# Reshaping an Antibody Interface on a Charged Loop

The binder covers a long loop on its target and the edges of the neighboring strands. This surface is crowded with charge: acidic and basic side chains alternate along it, broken by small glycines and a few greasy residues. The target is an RNA-binding protein from the Terrabacteria group, and the sequence shown may be only one of its domains. The binder is an antibody Fv, a heavy and a light variable domain, marked H: and L: below. Everything here, structures and outcomes alike, was computed by models and not measured at the bench.

Target sequence: MINFKLETEYIELNKLLKVTQICSSGGIANHLITDKLVRVDGEIETRKRCKIRSGQRVTYKNKSILVE

Starting binder sequence: VH: EVQLVESGGGLVQPGGSLRLSCAASGLTDSNFAMRWVRQAPGKGLEWVSLIRPLGTTYYADSVKGRFIISRHNSKNILYLQMNSLRAEDTAVYFCARPLDEGNSLVWGQGTAVTVSA VL: DIQLTQSPSFLSASVGDRVTITCRASQGIDSQLAWYQQKPGRAPKLLIYAADSLQSGVPSRFSGSGSGTVFTLTISSLQPEDFATYYCQQKDDGSWTFGQGTKLEIK

Here is the predicted structure of the unmutated complex.
Amino acid sequence: MINFKLETEYIELNKLLKVTQICSSGGIANHLITDKLVRVDGEIETRKRCKIRSGQRVTYKNKSILVE
Amino acid sequence: EVQLVESGGGLVQPGGSLRLSCAASGLTDSNFAMRWVRQAPGKGLEWVSLIRPLGTTYYADSVKGRFIISRHNSKNILYLQMNSLRAEDTAVYFCARPLDEGNSLVWGQGTAVTVSA
Amino acid sequence: DIQLTQSPSFLSASVGDRVTITCRASQGIDSQLAWYQQKPGRAPKLLIYAADSLQSGVPSRFSGSGSGTVFTLTISSLQPEDFATYYCQQKDDGSWTFGQGTKLEIK
Repeated sequence: MINFKLETEYIELNKLLKVTQICSSGGIANHLITDKLVRVDGEIETRKRCKIRSGQRVTYKNKSILVE
Repeated sequence: EVQLVESGGGLVQPGGSLRLSCAASGLTDSNFAMRWVRQAPGKGLEWVSLIRPLGTTYYADSVKGRFIISRHNSKNILYLQMNSLRAEDTAVYFCARPLDEGNSLVWGQGTAVTVSA
Repeated sequence: DIQLTQSPSFLSASVGDRVTITCRASQGIDSQLAWYQQKPGRAPKLLIYAADSLQSGVPSRFSGSGSGTVFTLTISSLQPEDFATYYCQQKDDGSWTFGQGTKLEIK
């Protein structure tokens, strides 16, 4: 479980994966998202720049991010 | 096997209240968003409300201010408190939550609410 | 708000027919569209997610396509158990929007 404290209204999904070090680059994050490997609140999300807000949970394989 | 069972539906007069429950069974956790969806007789599906894992709530405009979604995480129960009921709230109410497989959802069987004088 | 419009609203077909149902979104939704099947008295069943991904356990005669604003559900050879109502669905910032439905009836 990764806890990420959101300092703004939202963060884009691809940036979230990068800053939490699930991905080493934005390009890799974009590929994971468009390949239907990333979930937001339990549902597959394919929009690379999907806005993630406080209270949401992002999942990739066995890794989970709680956005606070 | 996660299963959802709704209850609490019934006949109620306009202006009345009902509280729906959705009990989850099987191996489950509280890390998923949960939703209420309704379907009026002979009509399509309509999303009603969402509660996220940390308690943030969202409502369809048609129910905002009248319905309150909540959850009891340790009991795995989702609630919908429906106040100031109107004839147009007559529907079968389903609860739903995602599974982490594909884009799978678990739906309950539905509980019927009839709002009639 | 994003609206989803299905066509046709009603479809009469025979077992073995190829059937296509269209869903049009009022704005671009990329590939963020799902298809559900619902039989009377039952909860909806997910068939297709993310426009073209077949849900586990769904027969391969079902397929989805499209992106942006126009999406289709195809049943390549209609079976008796496929007579149902079909809904397209998208999500936006937590909410769900459903199409008005397409009722597929036996001819």

Residues are numbered sequentially along each chain, not by an antibody scheme. In the starting model, the first heavy-chain loop met target Arg57 and Glu43, the second met Asp41, Gln56, Gly55 and Leu66, and the third ran along Arg39 and Gly42 to Ile44. The light chain covered the loop from Glu43 to Arg47 and reached Lys36 and Arg53. Each variant below was built on the best design so far, called the parent sequence.

## H:Leu99Gly

H:Leu99Gly, in the third heavy-chain loop, was predicted to render the binder no more or less sticky toward the target. The parent leucine made a hydrogen bond to target Arg39 through its backbone, and glycine merely sat near that residue. The leucine side chain itself had no listed contact, so its removal probably cost little. The parent sequence was kept.

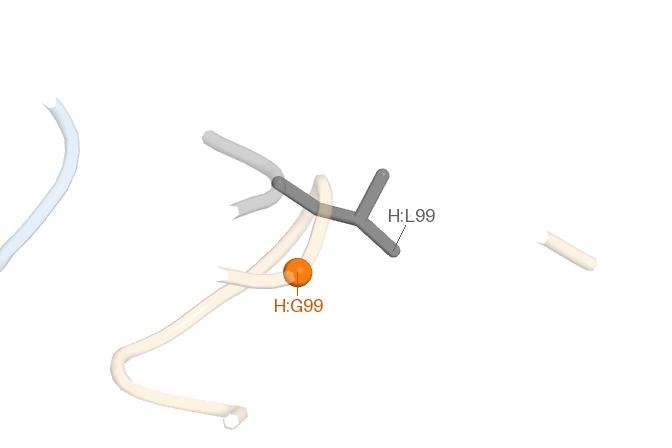
Close-up of H:Leu99Gly, with the old side chain in gray and the new one in orange; target residues would be blue, but none is close enough to be drawn. Here and below, any dashes link polar atoms that lie close in one sampled model; a bond that most other predictions lack is treated as absent in the text.

## H:Leu99Val

Summed up in a word, the predicted effect of H:Leu99Val was neutral. Valine held no steady contact with the target, and the backbone hydrogen bond to target Arg39 was gone. As with glycine, this suggests that the bond contributed little. The parent sequence again stayed as it was.

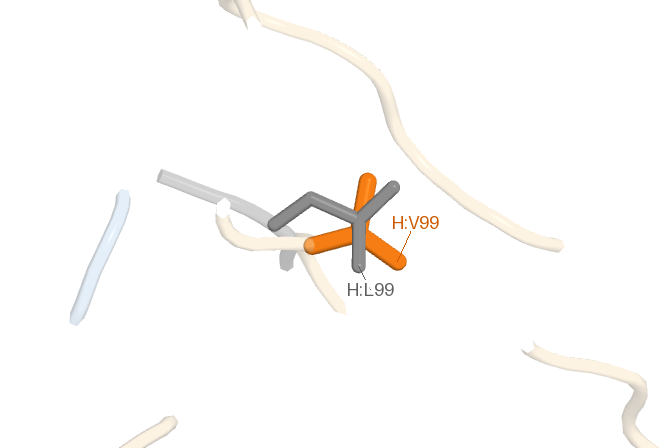
Close-up of H:Leu99Val, with no target residue close enough to be drawn.

## H:Arg52Thr, H:Leu99Gly and H:Leu105Ala

Taken together, H:Arg52Thr, H:Leu99Gly and H:Leu105Ala may well bind the target far more tightly than the parent sequence, according to the prediction. H:Arg52, in the second heavy-chain loop, had formed a salt bridge with target Asp41 and packed against Gln56; threonine instead hydrogen-bonded to the backbone of Gly55. Nearby, H:Pro53 now packed on Arg57, and H:Thr56 hydrogen-bonded to the backbone of Ser54. H:Leu105 had only approached Glu43, and alanine made no steady contact. H:Leu99Gly had been neutral alone, but the gain could not be divided between the other two changes. All three were carried forward.

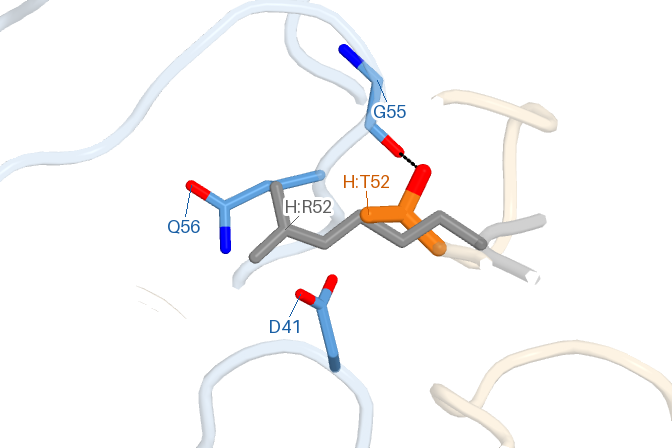
Close-up of H:Arg52Thr beside target Asp41, Gly55 and Gln56.

## H:Pro53Ser

It would seem that H:Pro53Ser left predicted affinity for the target where it was. Proline had packed on target Asp41 and Arg57. Serine exchanged that packing for hydrogen bonds to Asp41, from both its backbone and its side chain. The polar contacts plausibly offset the lost packing. Proline remained in the parent sequence.

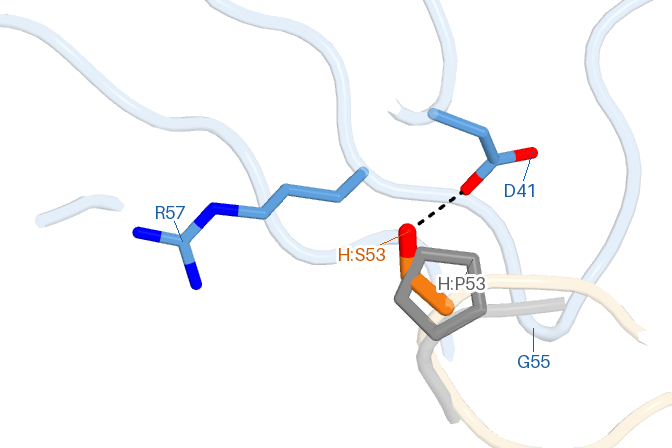
Close-up of H:Pro53Ser beside target Asp41, Gly55 and Arg57.

## H:Asn31Leu

Computationally, the binder carrying H:Asn31Leu bound favorably compared with the parent sequence, a plain gain. This residue lies in the first heavy-chain loop, over target Arg57. Asparagine had packed on that arginine and hydrogen-bonded to it through its side chain; leucine still packed there, with a hydrogen bond from its backbone. Leucine's greasier side chain may suit the nonpolar stretch of the arginine better. The change was carried forward.

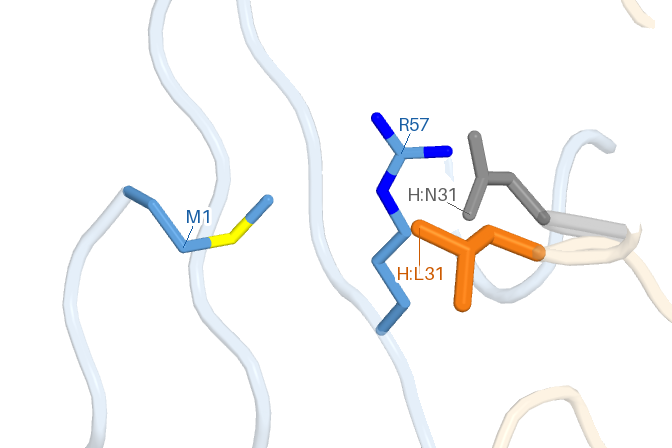
Close-up of H:Asn31Leu beside target Met1 and Arg57.

## H:Pro98Ala

H:Pro98Ala, in the third heavy-chain loop, was predicted to render the binder far less sticky toward the target. Proline had packed on target Gly42 and Glu43, and alanine packed on the same two residues. The contacts therefore do not explain so large a loss. Proline was retained.

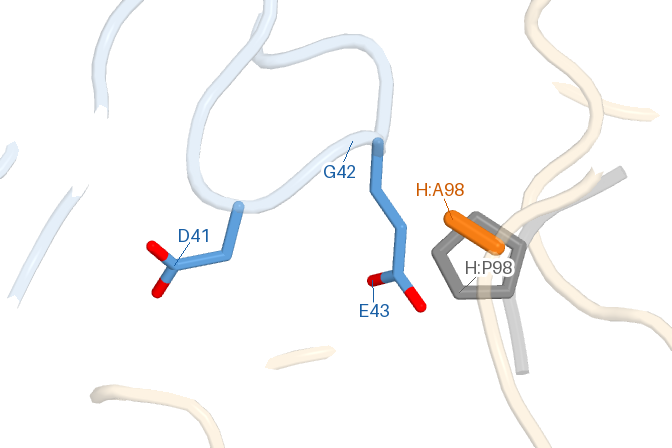
Close-up of H:Pro98Ala beside target Asp41, Gly42 and Glu43.

## H:Pro98Gly, H:Glu101Asp and H:Gly102Ser

To sum up H:Pro98Gly, H:Glu101Asp and H:Gly102Ser in a word, the prediction was worse, and by a wide margin. Glycine at 98 only came near target Asp41 and Gly42, without proline's packing. H:Asp101 gained a salt bridge with Arg39 and contacts with Lys61, whereas H:Ser102 lost the backbone-to-backbone hydrogen bond that glycine had shared with Ile44. The new charge pairing evidently did not make up for the losses, though the three changes cannot be separated. None was kept.

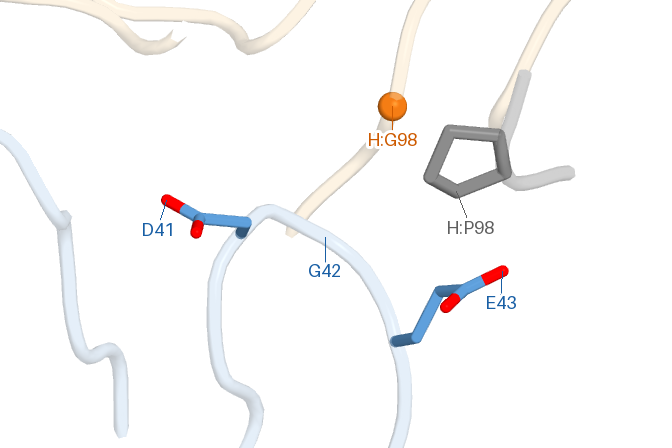
Close-up of H:Pro98Gly beside target Asp41, Gly42 and Glu43.

## H:Thr52Leu, H:Pro98Gly and H:Gly99Leu

Taken together, H:Thr52Leu, H:Pro98Gly and H:Gly99Leu may well bind the target far less tightly than the parent sequence, by the model's estimate. The parent had a hydrogen bond from the H:Thr52 side chain to the backbone of target Gly55, packing by H:Pro98 on Gly42 and Glu43, and H:Gly99 close to Arg39. The variant's binding arrangement was too uncertain to read new contacts from. Leucine's nonpolar side chain could not replace threonine's hydrogen bond, but that need not be the main cause. The parent sequence stood.

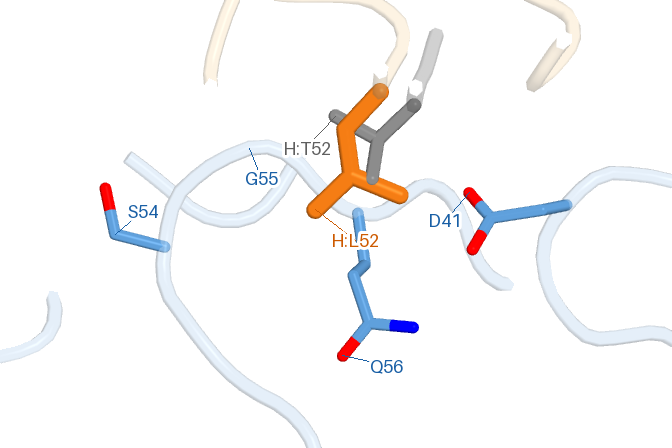
Close-up of H:Thr52Leu beside target Asp41, Ser54, Gly55 and Gln56.

## L:Ser53Thr

It would seem that L:Ser53Thr left predicted affinity for the target where it was. In the second light-chain loop, serine had hydrogen-bonded to target Lys36, and threonine did the same. Both carry a hydroxyl group, which probably explains the even result, although some neighboring hydrogen bonds from L:Gln32 and L:Ala50 disappeared. Serine was kept.

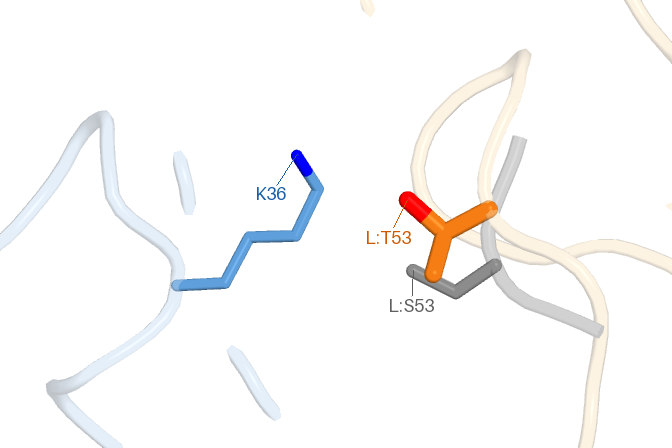
Close-up of L:Ser53Thr beside target Lys36.

## L:Asp92Ile

Computationally, the binder carrying L:Asp92Ile bound unfavorably compared with the parent sequence, and the gap was large. L:Asp92, in the third light-chain loop, had sat near target Arg47 without a firm contact; isoleucine packed on that arginine. Meanwhile, neighboring L:Lys91 lost its salt bridge with Glu45 and its backbone hydrogen bond to Arg47. Removing a negative charge beside a positive arginine may have hurt. Aspartate was retained.

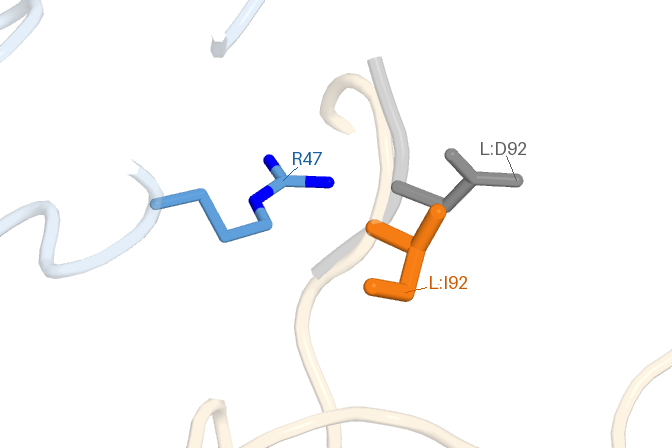
Close-up of L:Asp92Ile beside target Arg47.

## H:Pro53Leu, H:Pro98Tyr and L:Asp92Glu

H:Pro53Leu, H:Pro98Tyr and L:Asp92Glu were together predicted to render the binder far less sticky toward the target. H:Leu53 left target Asp41 and Arg57 to pack on Leu66. H:Tyr98 packed on Gly42 and Glu43, as proline had, and L:Glu92 remained only near Arg47. Backbone hydrogen bonds from H:Leu31 to Arg57 and from H:Leu54 to Gly55 were lost, which may have contributed. No single change can be blamed, and none was kept.

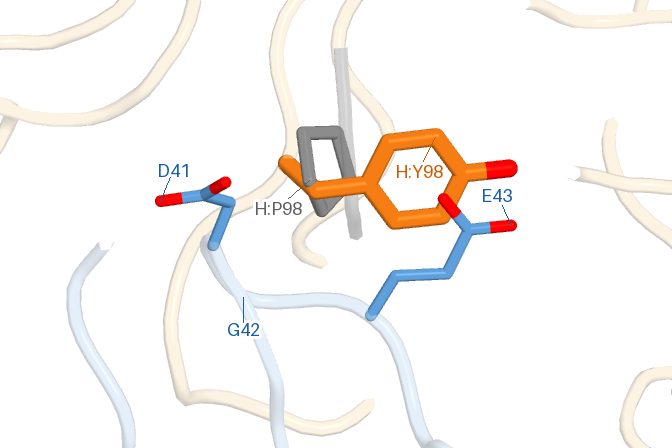
Close-up of H:Pro98Tyr beside target Asp41, Gly42 and Glu43.

## H:Pro98Leu, H:Gly102Leu and L:Lys91Arg

In a word, the prediction for H:Pro98Leu, H:Gly102Leu and L:Lys91Arg was worse, again by a large margin. H:Leu98 kept its packing on target Glu43 but not on Gly42, and H:Leu102 lost glycine's backbone pairing with Ile44. L:Arg91 preserved lysine's positive charge and its salt bridges with Glu43 and Glu45. The damage may therefore lie more in the heavy chain, but the variant does not prove it. The parent sequence was unchanged.

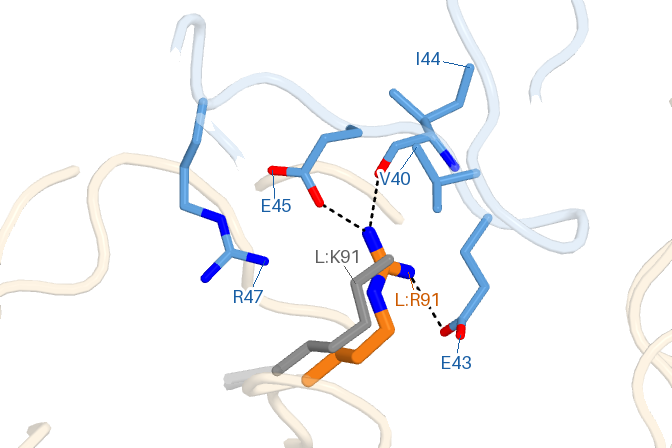
Close-up of L:Lys91Arg beside target Val40, Glu43, Ile44, Glu45 and Arg47.

## L:Trp96Arg

Taken alone, the L:Trp96Arg variant may well bind the target more tightly than the parent sequence, a plain predicted gain. Tryptophan, in the third light-chain loop, had only approached target Glu43, whereas arginine formed a salt bridge with it. Opposite charges offer a ready explanation, and the gain came despite the loss of several L:Gln32 contacts. Arginine was carried forward.

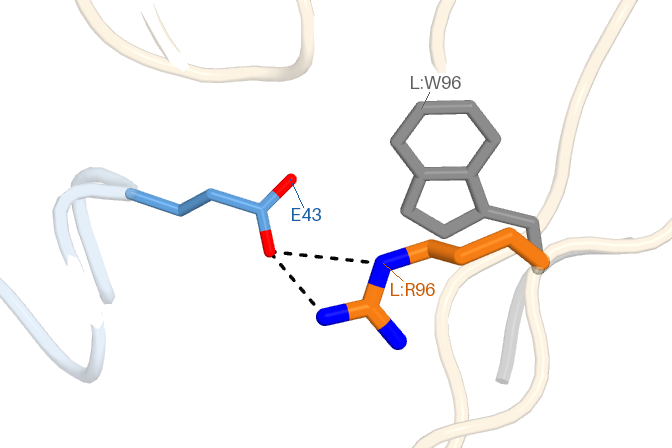
Close-up of L:Trp96Arg beside target Glu43.

## H:Thr52Arg

It would seem that H:Thr52Arg, which restored the starting residue, left predicted affinity for the target far lower. Arginine regained its salt bridge with target Asp41 and its contacts with Gln56, but threonine's hydrogen bond to the backbone of Gly55 was gone. So were the packing of H:Pro53 on Arg57 and the hydrogen bond from H:Thr56 to Ser54. The bulkier side chain may have disturbed these neighbors. Threonine stayed.

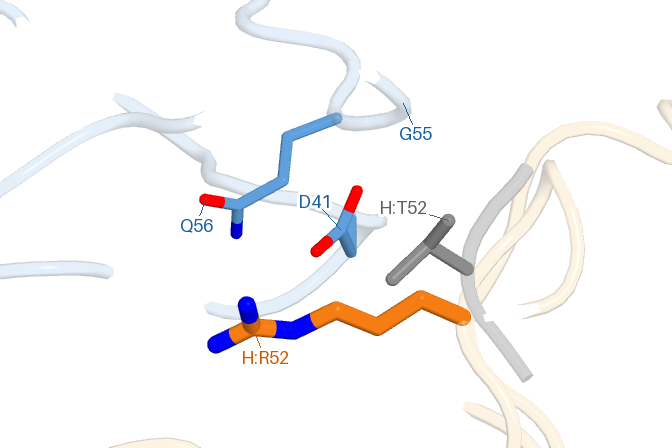
Close-up of H:Thr52Arg beside target Asp41, Gly55 and Gln56.

## H:Arg35Ser, H:Leu54Ser and L:Lys91Tyr

Computationally, the binder carrying H:Arg35Ser, H:Leu54Ser and L:Lys91Tyr bound very unfavorably compared with the parent sequence. In the parent, H:Arg35 formed a salt bridge with target Glu43, H:Leu54 packed on Gly55 and Leu66, and L:Lys91 formed a salt bridge with Glu45. No reliable arrangement emerged for the variant. The replacements removed two positive charges and a greasy side chain, a plausible but undivided cause. None was kept.

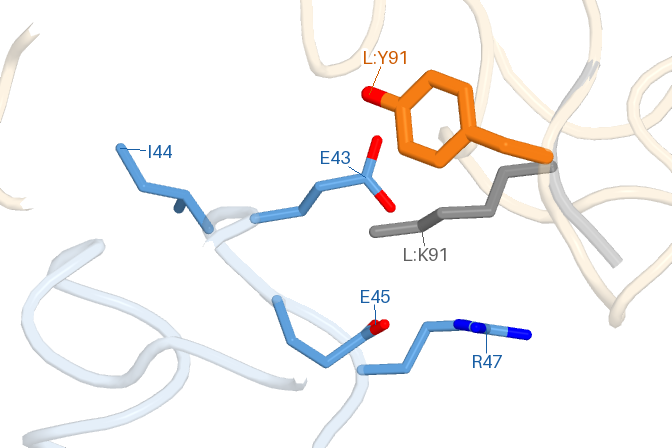
Close-up of L:Lys91Tyr, laid onto the earlier design's pose, beside target Glu43, Ile44, Glu45 and Arg47.

## The Final Design

The best design was the parent sequence left after L:Trp96Arg. It differs from the start by H:Asn31Leu, H:Arg52Thr, H:Leu99Gly, H:Leu105Ala and L:Trp96Arg, and was predicted to bind far better than the starting binder.

Final binder sequence: VH: EVQLVESGGGLVQPGGSLRLSCAASGLTDSLFAMRWVRQAPGKGLEWVSLITPLGTTYYADSVKGRFIISRHNSKNILYLQMNSLRAEDTAVYFCARPGDEGNSAVWGQGTAVTVSA VL: DIQLTQSPSFLSASVGDRVTITCRASQGIDSQLAWYQQKPGRAPKLLIYAADSLQSGVPSRFSGSGSGTVFTLTISSLQPEDFATYYCQQKDDGSRTFGQGTKLEIK

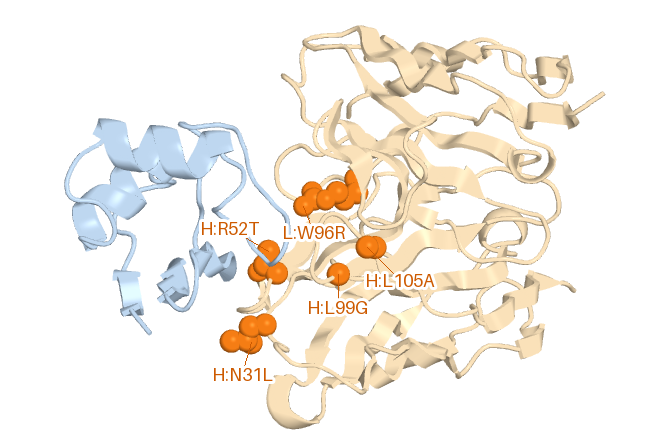
The whole final complex, with the target in pale blue, the binder in pale orange and the side chains that differ from the start as orange spheres.

## What This Target Wants from a Binder

The predictions favor a compact heavy-chain surface flanked by well-placed charge. At H:52, they favor small, polar threonine over arginine: the reversal tested this alone, and a salt bridge with target Asp41 did not rescue the larger residue. At H:31, they favor greasy leucine over asparagine against Arg57. H:Pro98 is best left alone: alanine alone was far worse, and glycine, leucine and tyrosine all appeared in failing combinations.

Around the acidic residues Glu43 and Glu45, the predictions favor positive side chains. L:Arg96 has the clearest support; H:Arg35 and L:Lys91 fit the same pattern, but were replaced only alongside other changes. Near Arg47, L:Asp92 is preferred to isoleucine, while glutamate there remains unresolved.

Other positions are more forgiving. H:53 accepted proline or serine, L:53 accepted serine or threonine, and H:99 tolerated leucine, glycine or valine in the starting design. The separate effect of H:Leu105Ala is unknown. What to avoid, by these predictions, is bulk at H:52, any tested replacement of H:Pro98, and the assumption that one new salt bridge will repay contacts lost around it.